Designing a miniprotein binder for peptide deformylase

How can one small protein complement a surface that mixes acidic side chains, hydrophobic patches and exposed backbone? That is the problem posed by this site on Jeotgalibacillus peptide deformylase. All structures and binding changes here are computed predictions, not observations.

Target sequence: MNKFEIVKHPDEKLEQPCTKVTVFDQKLHNTLDQLFDLMMEHDGIGIAAPQAGITERIAIVYLDDETGIIEMMNPEIRLISGEETDVEGCLSFPGIFGEVPRTDLIELTAQDRNGKTFVMQADGYLSRAIQHEADHLDGVLFTSKVTRFIKEEELEALEEETT

Starting binder, 77 residues: MKLTKEEVEKKLEEYLDELKEKYSEGFTEEDNEEADRKIKEFLEEYGYYDARIQFMASYRLRQYLRLKGLGYGPPIF

Modelled complex:
């Protein structure tokens, strides 16, 4: 089993549009398992394949136990309504955080690991996570959408509030 | 009498619910270290310790609490 490492900005792989997944086999399943492990190891709520050096349209989101693991091959997003701005960070940008506006309610169409199409609606943090990871697959980084970067002193204040 | 894998997993889920309640007023990095130890000890007590299982359980707890605004640091997408 190959072990992946997080690709860090400014690596060019983060900005390449990814190719469509057309083969849904054991190799894909192993890749998904390794991506999930990499996401967990770095305490992320999502990961896109280019962050592991794989330029295919593969992404994973894990928000909580109720929604479960969402594996997305070839995701397509329809923006439905609403806009929310909230803080985002990214595994490929250690220590960098910024406020990003995202559509609140979306519709996700994607394929699961067996190539079956699924459709779901998402809002809130789930919608934000899905949009963040899908952007990676188009070579779009969250830093291009940040309206205000979070200052170091502000990050320190947030950590102190949890004590 | 040893429990089956499924029985230990069910007890782990119940234990995670207890930890979620324990930290319902806040969850610091020090609390996370405590929770990691507690989860490891739980799994060892049932003879079911696996570092990946401990790691996954701890990750699920952190993510749950972070989404509730109780965790430390902003979310990483």
């Amino acid at each position: 089993m190959n072990k992946f490492e997080i690709v860090k900005h400014p690596d060019e792989k983060l900005e390449q549009p990814c190719t469509k997944v057309t083969v849904f086999d054991q190799k894909l399943h192993n890749t998904l398992d390794q991506l999930f492990d990499l996401m967990m190891e770095h305490d992320g709520i999502g990961i896109a394949a280019p962050q592991a050096g794989i330029t295919e349209r593969i992404a994973i989101v894990y928000l909580d136990d109720e929604t479960g693991i969402i594996e997305m091959m070839n995701p397509e997003i329809r923006l439905i309504s609403g806009e929310e701005t909230d803080v985002e960070g990214c595994l490929s940008f250690p220590g960098i955080f910024g406020e990003v506006p995202r559509t609140d309610l979306i519709e996700l169409t994607a394929q699961d690991r067996n190539g079956k199409t699924f459709v779901m609606q998402a809002d809130g943090y789930l919608s934000r996570a899905i949009q963040h990871e899908a952007d990676h697959l188009d070579g779009v980084l969250f830093t291009s959408k940040v309206t205000r970067f979070i200052k170091e002193e502000e990050l320190e204040a947030l950590e102190e509030e949890t004590t | 009498m040893k429990l089956t894998k499924e029985e230990v997993e069910k007890k782990l889920e119940e234990y995670l619910d207890e930890l979620k309640e324990k930290y319902s007023e806040g969850f610091t990095e020090e609390d996370n270290e405590e929770a990691d130890r507690k989860i490891k000890e739980f799994l060892e007590e049932y003879g079911y310790y696996d570092a990946r299982i401990q790691f996954m359980a701890s990750y699920r707890l952190r993510q749950y609490l972070r989404l509730k605004g109780l965790g430390y640091g902003p979310p990483i997408f």

The binder meets the target mainly through its third helix and C-terminal tail. Each trial makes replacements in the parent sequence, the best binder so far, and is compared with it.

Trial 1. Problem: Tail isoleucine 76 lies against target Cys90 and Leu91, with a backbone hydrogen bond to Ile45. Does isoleucine 76 to phenylalanine make binding weaker or stronger? Solution: Weaker, by prediction, so isoleucine stays. The ring keeps these contacts and adds target Gly89 and Phe97, but may fit less comfortably than a branched chain.

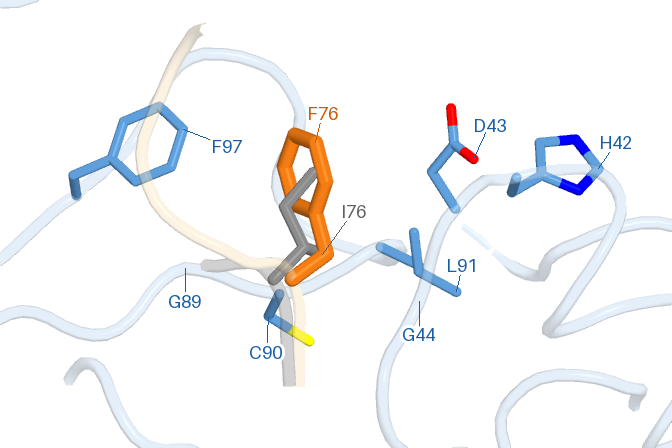
Isoleucine 76 to phenylalanine near target Cys90, Leu91 and Phe97, with the old side chain gray, the new orange and the target blue. The close-ups each come from a single predicted structure, whose polar contacts are dashed; some don't hold up in repeat predictions, and the text doesn't count them.

Trial 2. Problem: Tail proline 75 touches target Tyr125. Phenylalanine 77 sits among target Ile45, Glu88, Arg128, Ala129 and His132, its backbone bonded to Gly89. Would proline 75 to serine with phenylalanine 77 to histidine hurt binding? Solution: Yes, badly, the prediction says, and both are dropped. No reliable arrangement emerges. Lost rigidity or lost hydrophobic surface could be responsible.

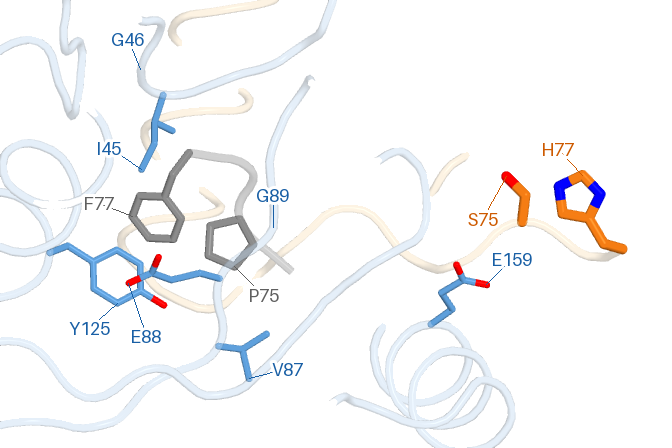
Proline 75 to serine and phenylalanine 77 to histidine, overlaid on the parent's pose near target Ile45, Glu88 and Tyr125.

Trial 3. Problem: Phenylalanine 55, in the third helix, rests on target Met40 and Glu41. Predict the consequence of phenylalanine 55 to arginine. Solution: Probably stronger engagement, and arginine is carried forward. It only grazes Met40, so contacts do not explain the gain. Positive charge may suit this acidic neighborhood.

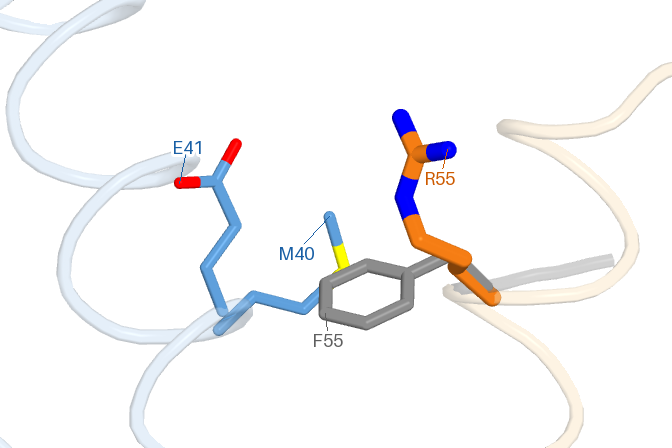
Phenylalanine 55 to arginine beside target Met40 and Glu41.

Trial 4. Problem: On the same helix, arginine 62 forms a salt bridge with target Asp43, while glutamine 63 now brushes target residues 43 to 45, Tyr62 and Leu63. Is binding weaker or stronger with arginine 62 to tyrosine and glutamine 63 to glutamate? Solution: Predicted to be much weaker, so the parent stands. The binder finds no dependable placement, plausibly because a positive charge leaves and a negative one arrives near Asp43.

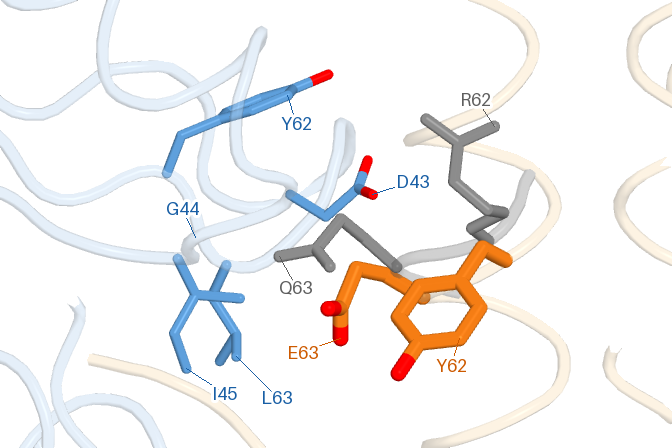
Arginine 62 to tyrosine and glutamine 63 to glutamate near target Asp43, Gly44 and Ile45.

Trial 5. Problem: Helix tyrosine 59 contacts target Met40, Asp43 and Tyr62 and hydrogen-bonds to the Gly44 backbone. Glutamine 63 grazes the target, and isoleucine 76 meets target Cys90, Leu91 and Phe97. Would tyrosine 59 to lysine, glutamine 63 to leucine and isoleucine 76 to tryptophan hurt? Solution: Yes, severely, in the model, and none is kept. The docking becomes uncertain. Losing the tyrosine or crowding position 76 might each contribute.

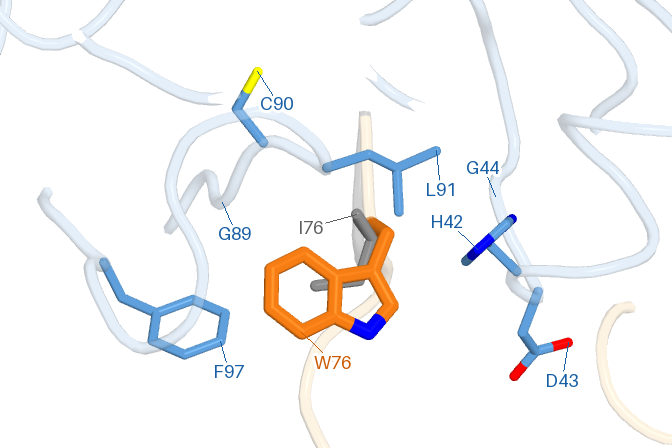
Isoleucine 76 to tryptophan near target Cys90, Leu91 and Phe97.

Trial 6. Problem: Helix arginine 60 touches target Tyr62 and pairs with Asp65, and arginine 66 hydrogen-bonds to the target's Asp43 backbone. Predict the consequence of arginine 60 to tyrosine, arginine 66 to leucine and, against target Cys90 and Leu91, isoleucine 76 to valine. Solution: Probably far weaker engagement, so all are discarded. Valine preserves isoleucine's contacts, but tyrosine keeps only Tyr62 and leucine has no lasting partner. The lost arginines are the likelier cause.

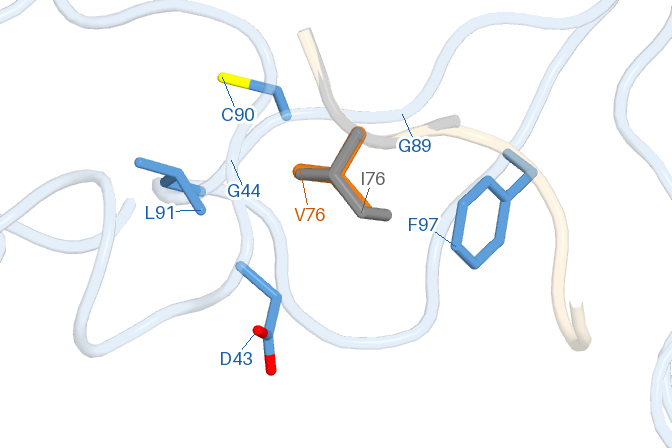
Isoleucine 76 to valine near target Cys90, Leu91 and Phe97.

Trial 7. Problem: Arginine 62 pairs with target Asp43, proline 75 touches target Ile45 and Tyr125, and phenylalanine 77 occupies the pocket by target His132. Is binding weaker or stronger with arginine 62 to tyrosine, proline 75 to valine and phenylalanine 77 to glutamine? Solution: Far weaker, as computed, and the parent remains. Tyrosine still touches Asp43, without the salt bridge, and valine touches Tyr125. The pose shifts, with glutamine taking over isoleucine 76's contacts to target Ile45 and Leu91. The tail may slip without its terminal ring.

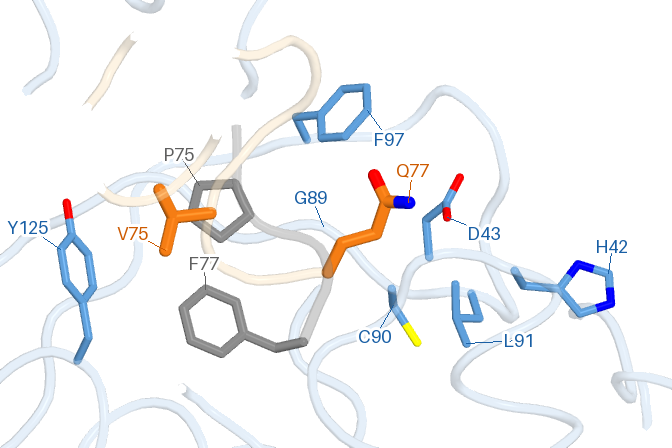
Proline 75 to valine and phenylalanine 77 to glutamine near target Cys90, Leu91 and Tyr125.

Trial 8. Problem: Helix leucine 67 nestles against target Leu63 and Tyr125. Would leucine 67 to phenylalanine hurt? Solution: No, likely no real effect, and leucine is retained. The ring keeps both partners and reaches target Ile45, while nearby polar contacts rearrange. This patch appears to accept either hydrophobic shape.

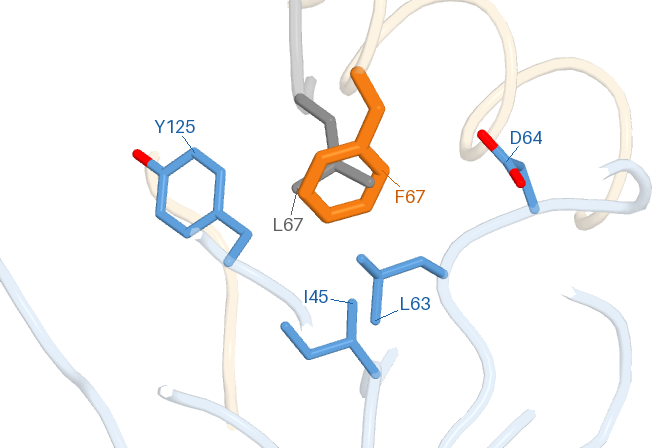
Leucine 67 to phenylalanine beside target Ile45, Leu63 and Tyr125.

Trial 9. Problem: Tyrosine 59 and arginine 66 hydrogen-bond to the target backbone at Gly44 and Asp43, respectively, and phenylalanine 77 lies by target His132. Predict the consequence of tyrosine 59 to proline, arginine 66 to histidine and phenylalanine 77 to threonine. Solution: Probably much weaker engagement, so none survives. The model cannot place the binder convincingly. Proline may disrupt the helix, and threonine may underfill the pocket.

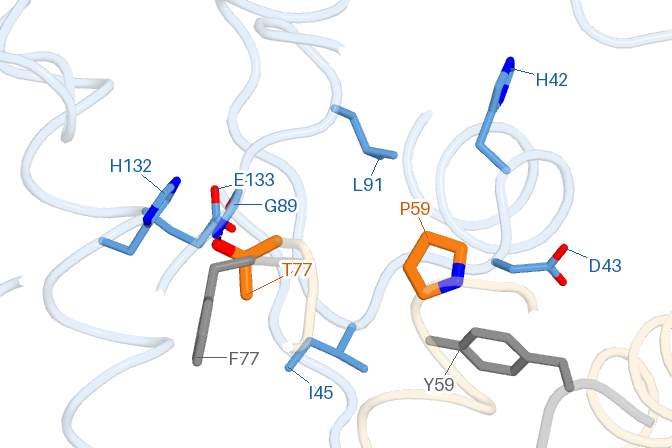
Tyrosine 59 to proline and phenylalanine 77 to threonine near target Asp43, Ile45 and His132.

Trial 10. Problem: Aspartate 36, in the second helix, has no regular target partner. Arginine 52, in the third, pairs with target Asp37, and phenylalanine 77 sits by target Arg128 and His132. Is binding weaker or stronger with aspartate 36 to serine, arginine 52 to tyrosine and phenylalanine 77 to tyrosine? Solution: Predicted to be stronger, and all three join the parent sequence. Tyrosine 52 hydrogen-bonds to Asp37 and leans on both it and target Met40. Tyrosine 77 keeps the pocket contacts and adds target Ile45, while serine stays out of contact. Broader packing may help, but no single replacement can be credited.

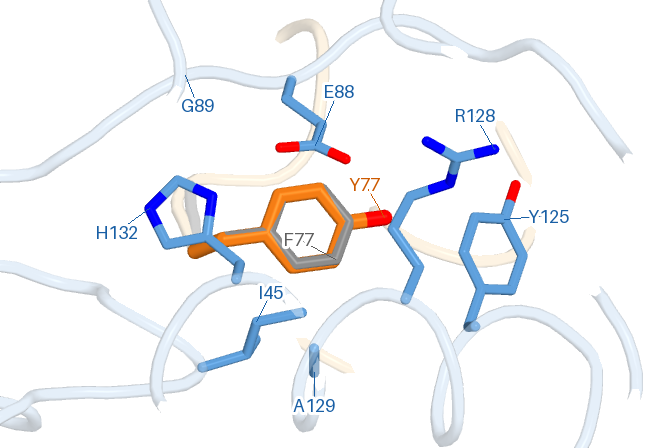
Phenylalanine 77 to tyrosine among target Ile45, Glu88, Arg128 and His132.

Trial 11. Problem: Helix methionine 56 touches target Phe36, Met40 and Tyr62, while loop tyrosine 72 makes no persistent target contact. Would methionine 56 to leucine with tyrosine 72 to phenylalanine hurt? Solution: No, it is predicted to help, and both are adopted. Leucine keeps only Phe36 and Met40, and phenylalanine gains no partner, leaving the improvement unexplained by contacts. Leucine's lower flexibility is one possibility.

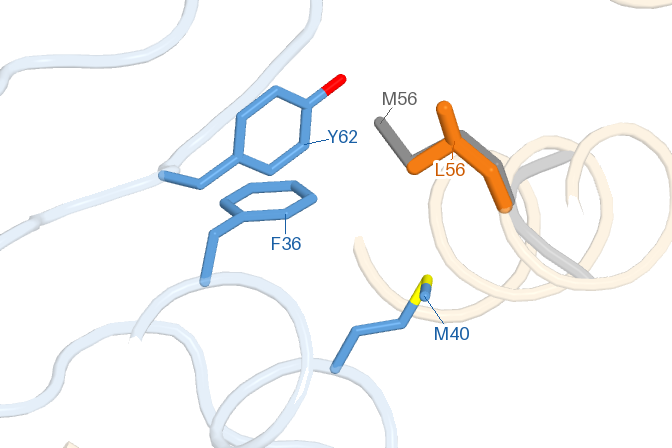
Methionine 56 to leucine beside target Phe36, Met40 and Tyr62.

Trial 12. Problem: Tyrosine 59 lies across target Met40, Asp43 and Tyr62, glutamine 63 now hydrogen-bonds to Asp43, and tyrosine 77 occupies the target's His132 pocket. Predict the consequence of tyrosine 59 to alanine, glutamine 63 to tyrosine and tyrosine 77 to asparagine. Solution: Probably far weaker engagement, leaving the parent unchanged. No trustworthy complex results, perhaps because helix and tail each lose an aromatic anchor.

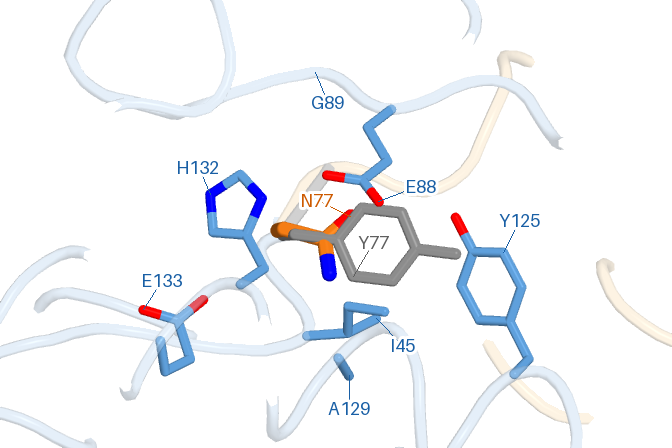
Tyrosine 77 to asparagine near target Ile45, Ala129 and His132.

Trial 13. Problem: Leucine 56 meets target Phe36 and Met40, while arginines 60 and 62 pair with target Asp65 and Asp43, respectively. Is binding weaker or stronger with leucine 56 to tryptophan, arginine 60 to alanine and arginine 62 to glutamate? Solution: Much weaker, by prediction, so these are set aside. The binder's position is left unresolved. Added bulk, lost salt bridges and repulsion from Asp43 are all plausible causes.

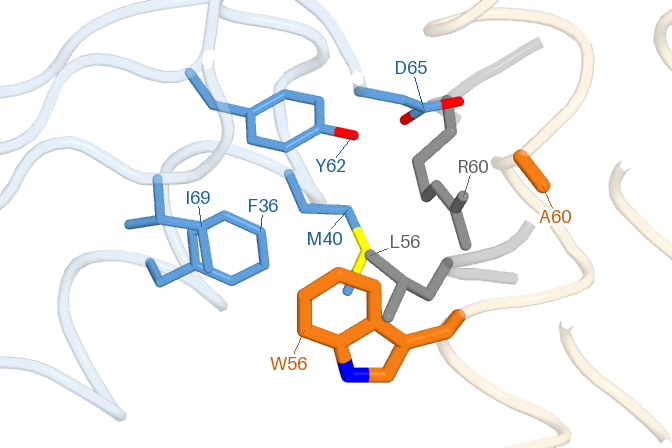
Leucine 56 to tryptophan and arginine 60 to alanine, overlaid on the parent's pose near target Phe36, Met40 and Asp65.

Trial 14. Problem: Proline 75 now rests on target Ile45. Would proline 75 to isoleucine hurt? Solution: No, likely no real effect, and proline stays. Isoleucine touches Ile45 and target Tyr125, with small gains and losses elsewhere. Proline's ring therefore seems dispensable.

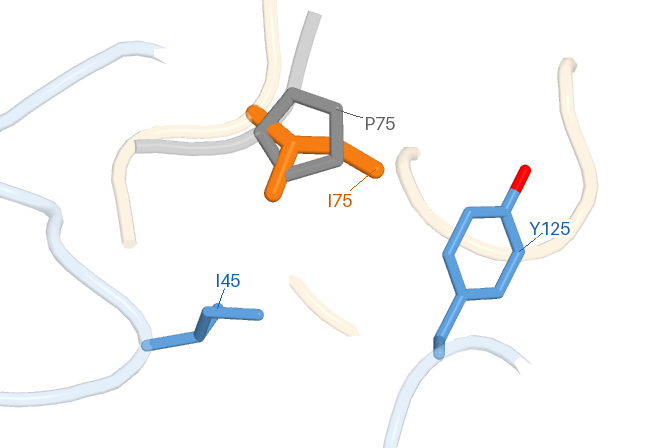
Proline 75 to isoleucine beside target Ile45 and Tyr125.

Trial 15. Problem: Leucine 67 covers target Leu63 and Tyr125. Predict the consequence of leucine 67 to lysine. Solution: Probably far weaker engagement, so leucine remains. Lysine forms a salt bridge with target Asp64 but abandons both original partners. Since phenylalanine is tolerated, hydrophobic cover seems worth more here than an ion pair.

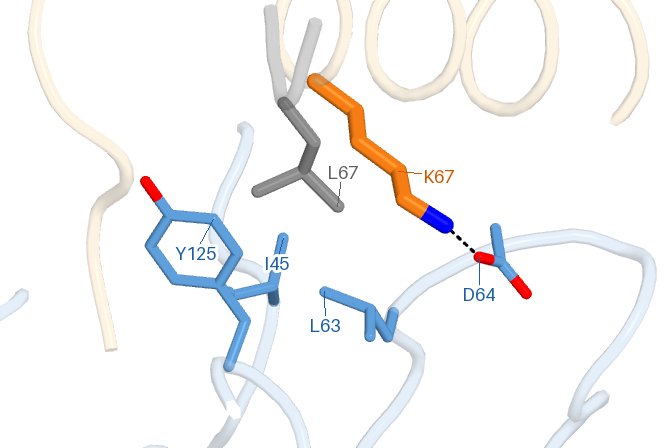
Leucine 67 to lysine near target Leu63, Asp64 and Tyr125.

Trial 16. Problem: Loop glutamate 25 has no stable target contact. Is binding weaker or stronger with glutamate 25 to serine? Solution: Neither, by prediction, and glutamate is kept. Serine's backbone hydrogen-bonds to that of target Thr163, a chain end perhaps too mobile to offer much grip.

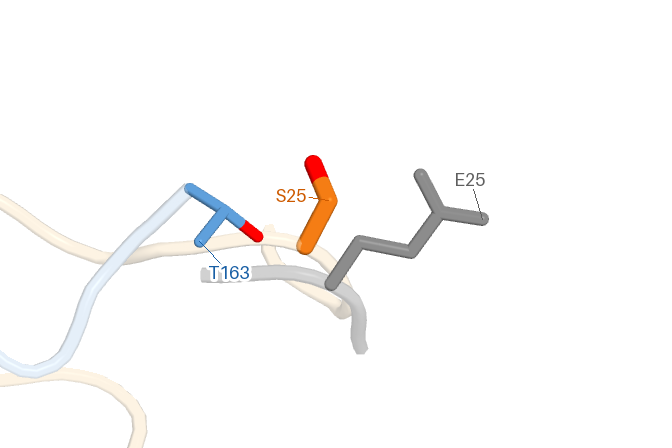
Glutamate 25 to serine beside target Thr163.

The best design combines the replacements from trials 3, 10 and 11. It is predicted to bind far better than the starting binder, with a confidently modelled interface.

Final binder: MKLTKEEVEKKLEEYLDELKEKYSEGFTEEDNEEASRKIKEFLEEYGYYDAYIQRLASYRLRQYLRLKGLGFGPPIY

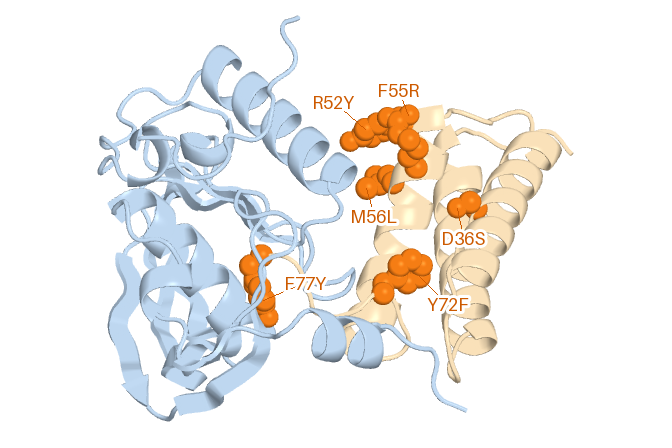
The final complex, with the target pale blue, the binder pale orange and side chains that differ from the start as orange spheres.

What does this target want? In the binder's tail, the predictions favor a branched aliphatic residue at 76 and phenylalanine or tyrosine at 77, with backbone hydrogen bonds to target Ile45 and Gly89. Position 75 accepts proline or isoleucine. Along the helix, they favor tyrosine 52, leucine 56 and tyrosine 59 around target Met40, arginine at 55, and a hydrophobic residue at 67. Arginines 60, 62 and 66 and glutamine 63 complement target Asp65 and Asp43.

The predictions argue against a bulky ring at 76 and lysine at 67. They also disfavor removing the rings at 59 and 77, losing the interface arginines at 60, 62 and 66, or placing acids near target Asp43, though those lessons come from combined replacements and are less certain.